The target is a ChlI/MoxR AAA lid domain-containing protein from Verrucomicrobiales.

Target sequence: MKTLIKEVANIRISDELRRYIVALSNATRSIEEVQLSASPRASLSLMKLSQALSLFEGRDFVTPETIQQVAPDVIAHRLVISPEAKFNGLTGRTIVETILEETPVPV

Starting minibinder sequence: MSKEEKIAYSNFIHALLPLLELLEEADDDDDDDDDDDIIDEAIDNALKELKAVRKIFRDPRKRKMAQRFIEAFEELRKERQ

Structure prediction before any mutation:
Amino acid sequence: MKTLIKEVANIRISDELRRYIVALSNATRSIEEVQLSASPRASLSLMKLSQALSLFEGRDFVTPETIQQVAPDVIAHRLVISPEAKFNGLTGRTIVETILEETPVPV
Amino acid sequence: MSKEEKIAYSNFIHALLPLLELLEEADDDDDDDDDDDIIDEAIDNALKELKAVRKIFRDPRKRKMAQRFIEAFEELRKERQ
């Protein structure tokens, strides 16, 4: 466990991608339909899961594609959606998918 | 990836996320008997899905990596007993 944990922690994530992760979480704070947005803990979980999956896939760095793959699962369950938005069919996942489409992806 | 590989990988991701979140919380507090069953269950779920990935994935490098993760989580499970 210690050796694998160290390898996961050594998976590189650029400053640009760390800011991207924060931007995804922060975007939930600007959404009118969201009563409670994702906390800073969501950013940490997204980073750690992205590092773990990058290692599993045989890379020593995180890519934007990995972050995008897991962001709905990490962020959506942390959102509290207004009753009006729920009635109109919005879910945490659809909100995160919209955020992913609208947030610039670093190169 | 085949359809079966995609499903197994998705199941692994879904099992791994709650475990990582629980381990983050445990870092704040070393003496929490109430969490032992929840954390142990999360480890067991991650192991279940990792074993499925090891069985289903055709790529030998992915199977080897799945085995490394299995061994790490089995060691973690054992240290908690």

Every structure here is a model of the complex, and every binding outcome is a prediction drawn from those models, not a measurement.

The F12M mutant should bind the target less avidly than the starting design, our first incumbent. Either side chain at this helix 1 position rests against the target's F56, so the ring probably makes the better partner for another aromatic. Nearby contacts also rearrange, with the binder's L16 leaving the target's L49. F12 stays.

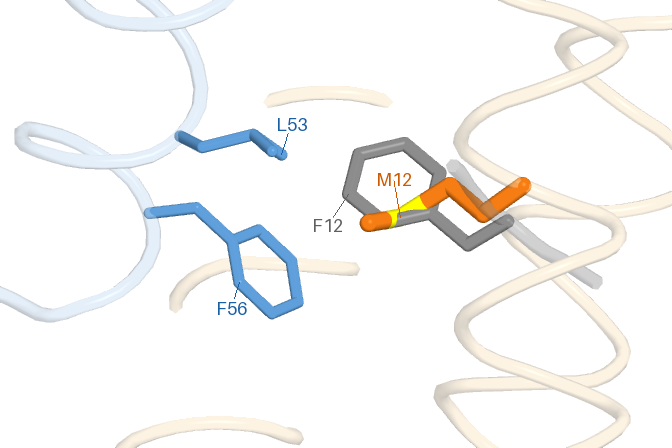
F12M beside target L53 and F56, with the old side chain in gray, the new one in orange and target residues in blue. Here and below, any dashes link polar atoms that lie close in one sampled model; the discussion ignores those that don't recur across predictions.

Once H14L is made, the binder is predicted to grip more loosely than the incumbent. H14, on helix 1, hydrogen bonds to the target's D73. Leucine still reaches that aspartate but has nothing polar to offer a carboxylate, which likely explains the loss.

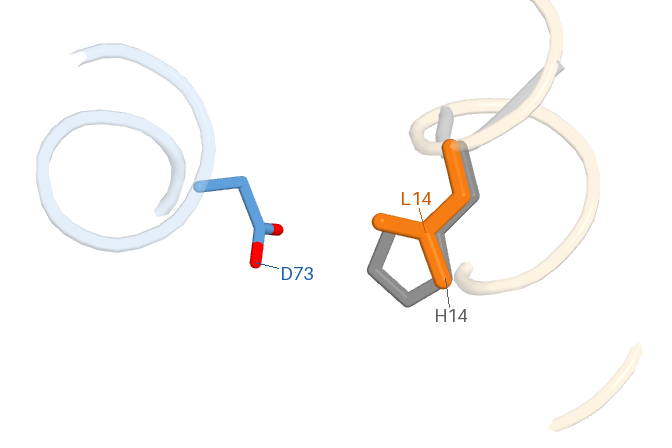
H14L next to target D73.

It seems that E24I, placed in the incumbent, is favorable to predicted binding. The helix 1 glutamate lies against the target's L44 and hydrogen bonds to its S45. Isoleucine gives up the bond and keeps the L44 contact, so I suspect a nonpolar neighbor for that leucine is worth more than the bond. This mutant becomes the incumbent.

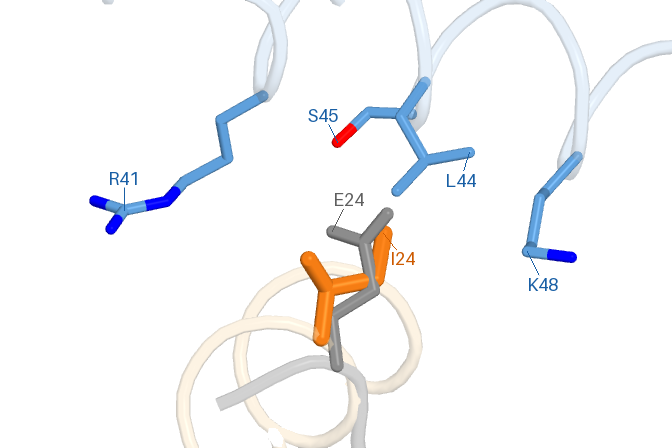
E24I among target R41, L44, S45 and K48.

L76M neither helps nor hurts modeled binding. Neither the incumbent's leucine nor the new methionine, late in helix 3, holds a lasting contact with the target, so the swap has little to act on. L76 is retained.

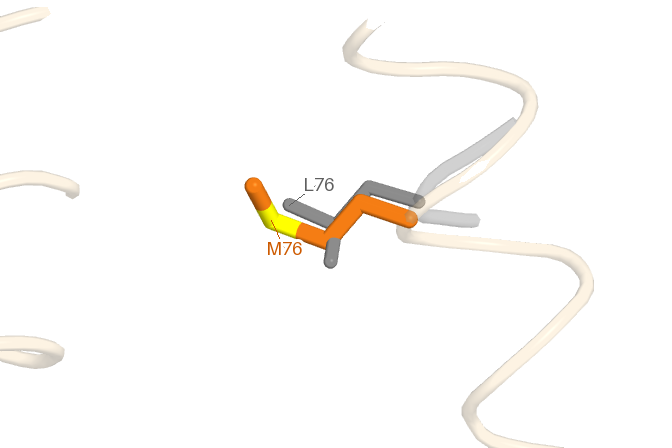
L76M, with no target residue near enough to draw.

The mutant combining L16G, L20Y, E25N and R68L should bind far less avidly than the incumbent. It cannot be placed reliably on the target, so we have only the old contacts to go on. The binder's L16 and L20 both cover target L49, its E25 lies against target R41, and its R68 forms a salt bridge with target E7. Disturbing the leucine pair and removing that bridge could both be costly, and glycine may also weaken helix 1.

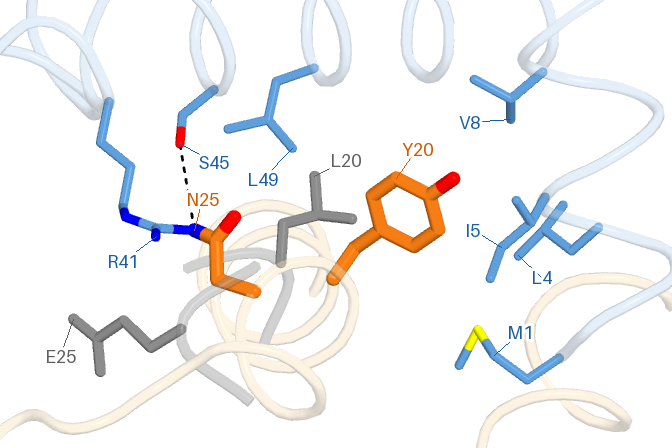
L20Y and E25N, with target residues including R41, S45 and L49.

With I13F, E21D, M65F and E75R made together, the expected grip is much looser. In the incumbent, I13 nestles against target L53 and V70, while E21 hydrogen bonds to target H77 and pairs with the charge of target R78. On helix 3, M65 meets the target's F56 and E75 its M1. No dependable arrangement emerges for the mutant, so crowding by the new rings and the shorter reach of aspartate remain guesses.

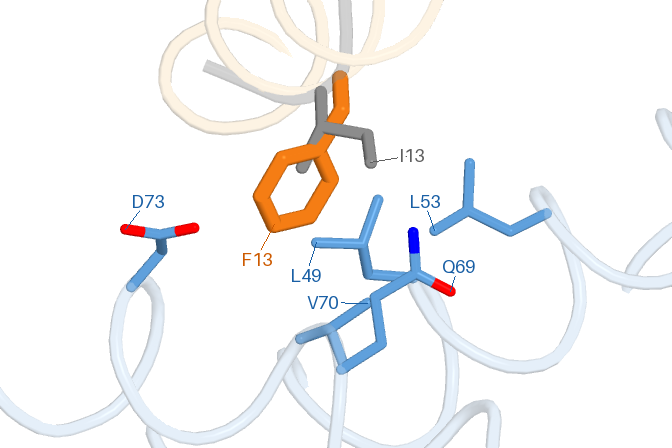
I13F amid target L49, L53, Q69, V70 and D73.

The set L20K, I24R, K62Q and E79D appears strongly unfavorable to predicted binding. Where the binder had hydrophobic contacts with target L49 and L44, K20 now lies against target S45 near R78, and R24 approaches target R41. Repulsion between positive charges is a plausible cause, and the binder does shift, losing the salt bridge from its E21. Q62 keeps the lysine's contact with target F56 but not E57, while position 79 stays out of contact.

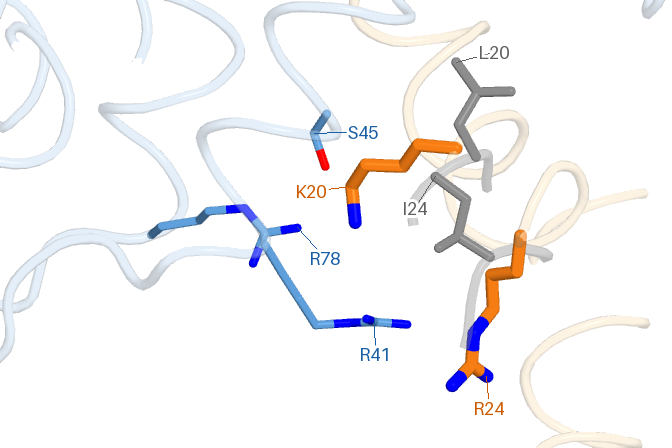
I24R and L20K near target R41, S45 and R78, with the old binder superposed on the new pose.

A66R badly hurts computed binding. This helix 3 alanine sits directly against the target's F56, where there is probably no room for a long, charged side chain. The mutant's placement is too uncertain to say where the arginine goes.

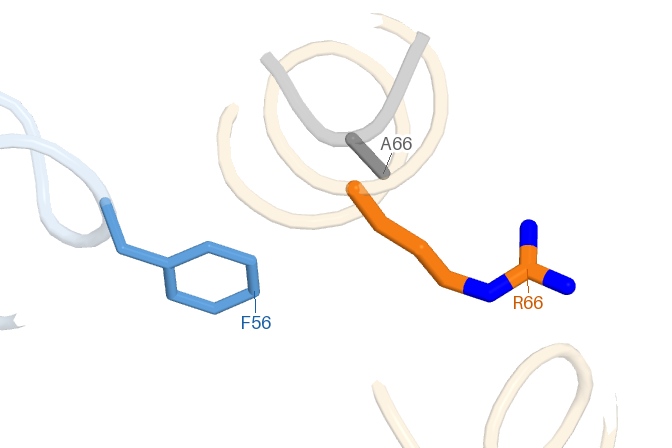
A66R beside target F56.

The E21L, L50K, M65F and E79R mutant should bind much more weakly than the incumbent. It has no trustworthy docked structure, but leucine cannot reproduce the polar bonds from E21 to target H77 and R78. M65F again alters a neighbor of target F56, which the binder's L50, on helix 2, only grazes; E79 has no stable contact to lose. The blame cannot be divided among them.

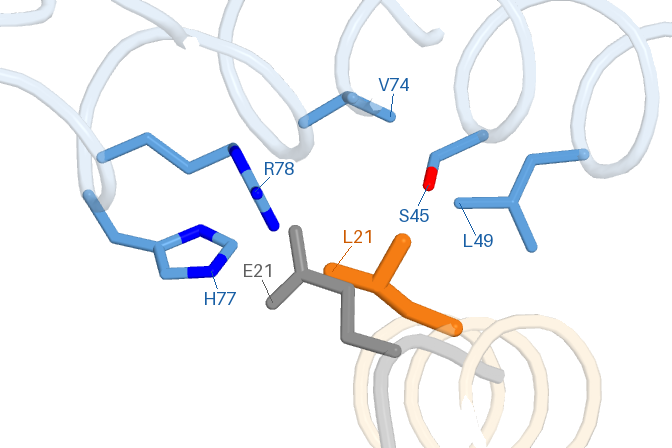
E21L with target S45, L49, V74, H77 and R78.

Once E21S is made alone, the binder is predicted to hold on far more loosely. Serine just brushes the target's R78, and both the salt bridge to it and the hydrogen bond to target H77 disappear. Position 21 apparently needs a polar group with enough reach to bond across the interface.

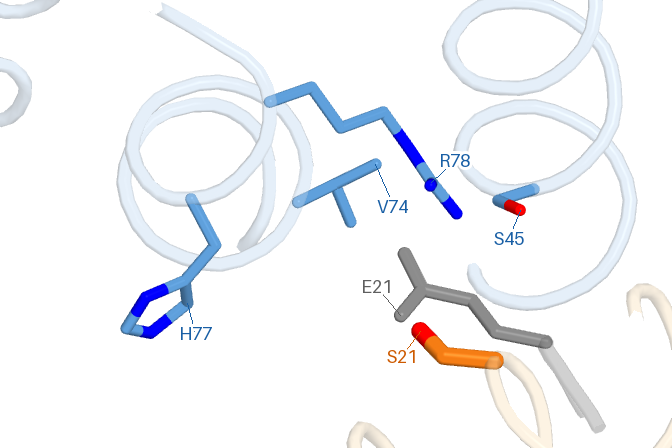
E21S facing target S45, V74, H77 and R78.

Together, H14N, E21I, I24L and L50A look very unfavorable to modeled binding. N14 loses the hydrogen bond to target D73, and I21 only skims target S45 and R78. L24 still contacts target L44, along with S45, whereas A50 and the binder's unchanged A66 lose touch with target F56. Given the earlier single edits, the missing polar bonds are the likeliest culprits.

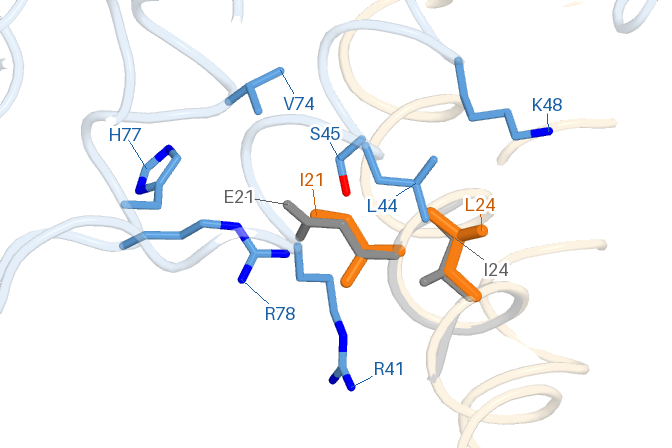
I24L and E21I, with target residues including L44, S45, H77 and R78.

The combination of S10Q, L20I, K62Y and A72S helps predicted binding. On helix 1, Q10 hydrogen bonds to target D73 where serine had no regular partner, and I20 adds target K48 to the existing L49 contact. On helix 3, Y62 keeps target F56 and E57 as neighbors, and S72 keeps target M1 and L4. The new helix 1 contacts are an attractive explanation, though no edit is isolated. All four pass into the new incumbent.

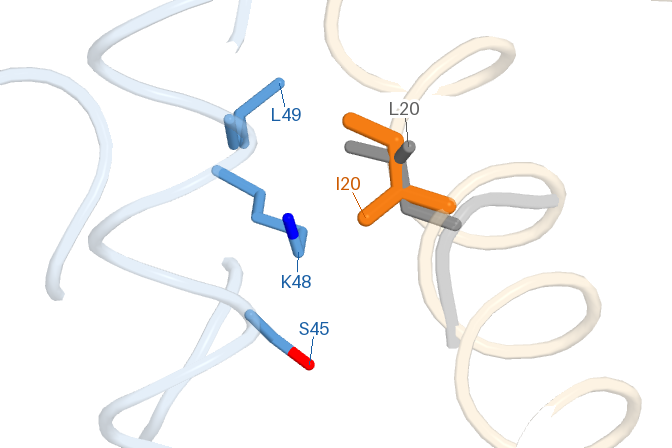
L20I beside target S45, K48 and L49.

The mutant carrying L17R, I24V, E25M and R61W should bind less avidly than this incumbent. R17 retains the leucine's contacts with target L49, D73 and V74, adding hydrogen bonds to the target's H77 and D73 backbone. M25 settles against target R41, and W61 newly reaches target F56, E57 and G58. V24 keeps target L44 but loses S45 and K48, which I24 reaches in the incumbent. With so much gained, the contacts do not readily explain the result; partly burying the arginine's charge may be expensive.

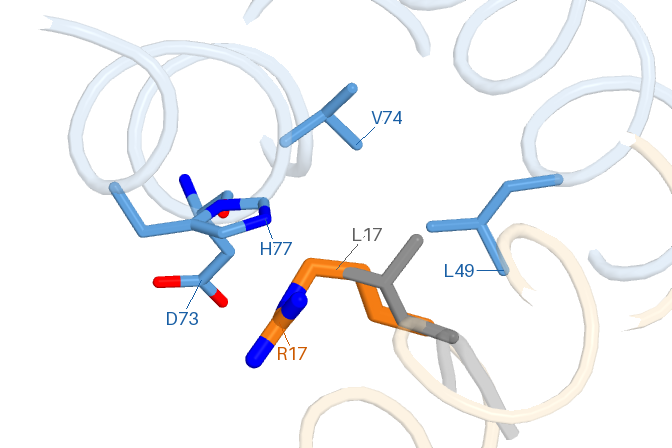
L17R among target L49, D73, V74 and H77.

After I20G, the binder is expected to grip far less tightly. The isoleucine's contacts with target K48 and L49 vanish, as does the salt bridge between binder D28 and target R41. Glycine presumably leaves a hole in the interface and makes the helix more flexible.

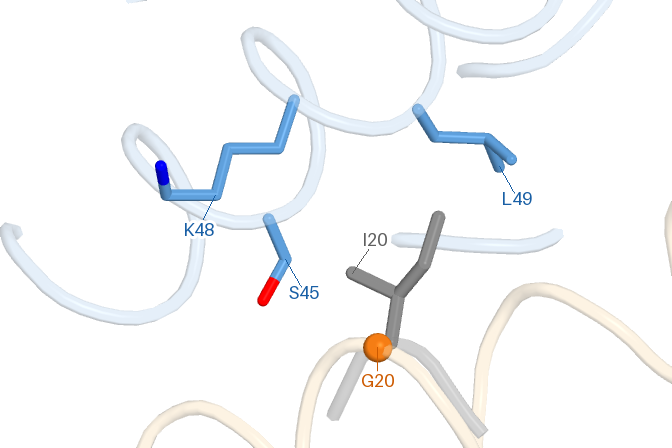
I20G opposite target S45, K48 and L49.

Placed in the incumbent, K3R, F12L, I20V and E25A seem unfavorable to computed binding. V20 makes only glancing contact with target K48 and L49, and L12 meets target F56 without an aromatic ring. Both echo earlier losses and may contribute. Position 3 remains off the interface, and position 25 hardly reaches target R41 either way.

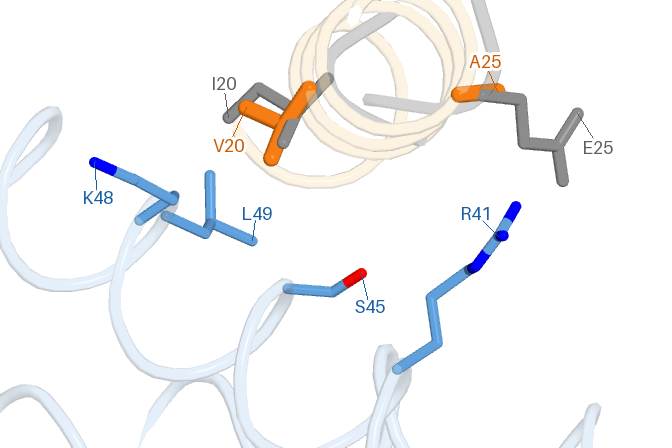
I20V and E25A with target R41, S45, K48 and L49.

Making A8L, H14K, D35L and K78R hurts predicted binding. Of these binder positions, only 14 contacts the target. Lysine lies against target D73 without the histidine's hydrogen bond, suggesting that opposite charge alone is no substitute for bonding geometry. The binder's E21 also loses its bond to target H77.

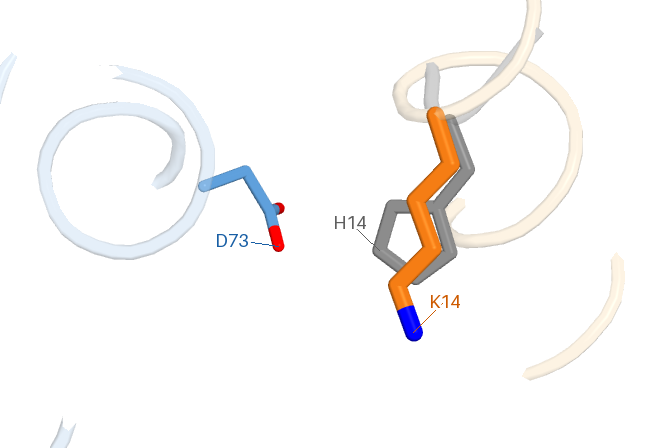
H14K next to target D73.

The Q10H, L17W, D28Y and R61N mutant should bind far less avidly than the incumbent. H10 drops the hydrogen bond to target D73, and Y28 forfeits the salt bridge with target R41. The bulky W17 trades target V74 for H77, which loses its bond to binder E21. Position 61 stays unengaged. The accumulated polar losses probably matter most.

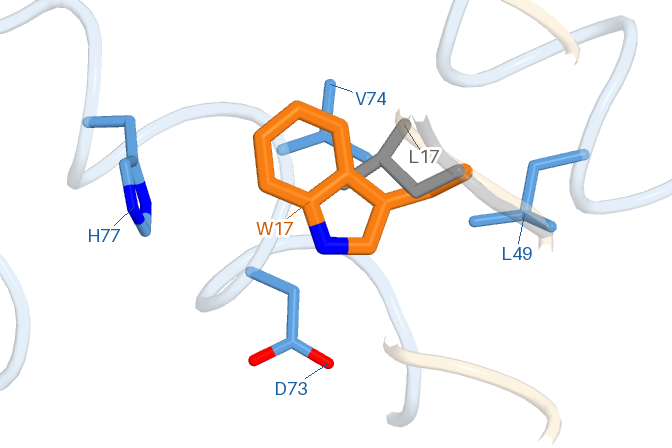
L17W among target L49, D73, V74 and H77.

Once L16Y, E21N, D28N and L50V are made, the predicted grip is about as tight as the incumbent's. Y16 keeps target L49 and adds A52, while N21 replaces the glutamate's interactions with hydrogen bonds to target S45 and R78. N28 loses the bridge to target R41, and both V50 and the binder's F12 come away from target F56. Gains may offset losses, and asparagine's bonding could explain why it is tolerated here when serine is not. The incumbent stands.

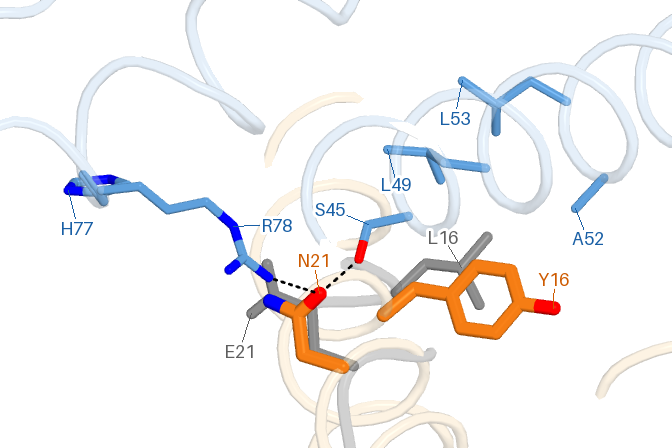
E21N and L16Y with target S45, L49, A52, L53, H77 and R78.

It seems that R61H, A66V, R68D and F69V are highly unfavorable to modeled binding. The mutant finds no convincing position on the target. R61 has no fixed partner to lose, but valine may crowd target F56 where A66 fits, and aspartate reverses the charge that R68 presents to target E7. F69V removes a ring spanning target L4, L55 and F56. Any of these last three could undermine helix 3's hold.

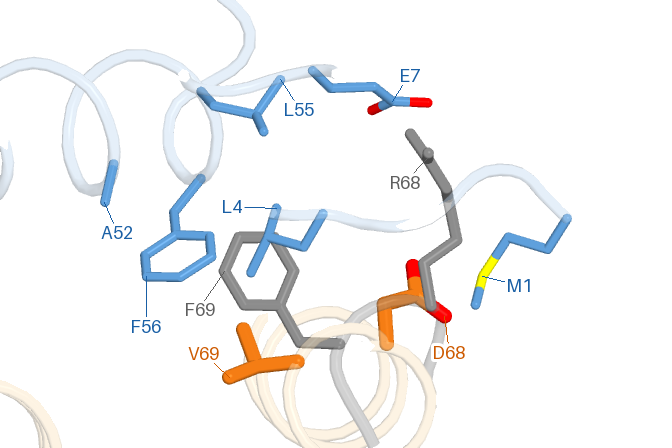
F69V and R68D with target M1, L4, E7, A52, L55 and F56.

The best design overall is therefore the one carrying E24I together with S10Q, L20I, K62Y and A72S. It is predicted to bind better than the start, and its interface is modeled with confidence.

Final sequence: MSKEEKIAYQNFIHALLPLIELLIEADDDDDDDDDDDIIDEAIDNALKELKAVRKIFRDPRYRKMAQRFIESFEELRKERQ

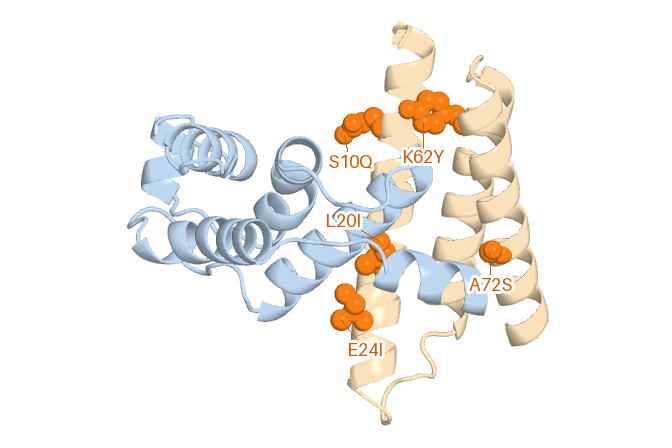
The whole final complex, with the target in pale blue, the binder in pale orange and the side chains changed from the start as orange spheres.

The predictions favor a hydrophobic stripe along binder helix 1, where I13, L16, L17, I20 and I24 cover the target's L53, L49, V74 and L44. Isoleucine serves well at 20 and 24. Polar side chains should border the stripe: Q10 and H14 hydrogen bonding to target D73, D28 pairing with target R41, and especially a group at 21 that bonds to target R78. Glutamate does that job, and asparagine may suffice alongside other edits.

Around the target's F56, the models favor aromatic or nonpolar binder residues (Y9, F12, V53, Y62, M65 and F69), with a small alanine at 66 and R68 nearby to pair with target E7. They argue against bulk at 66, shrinking 20, replacing the ring at 12, and giving up the hydrogen bonds at 14 or 21. Positive charges at 17, 20 and 24 also look best avoided, although that evidence comes only from combined edits.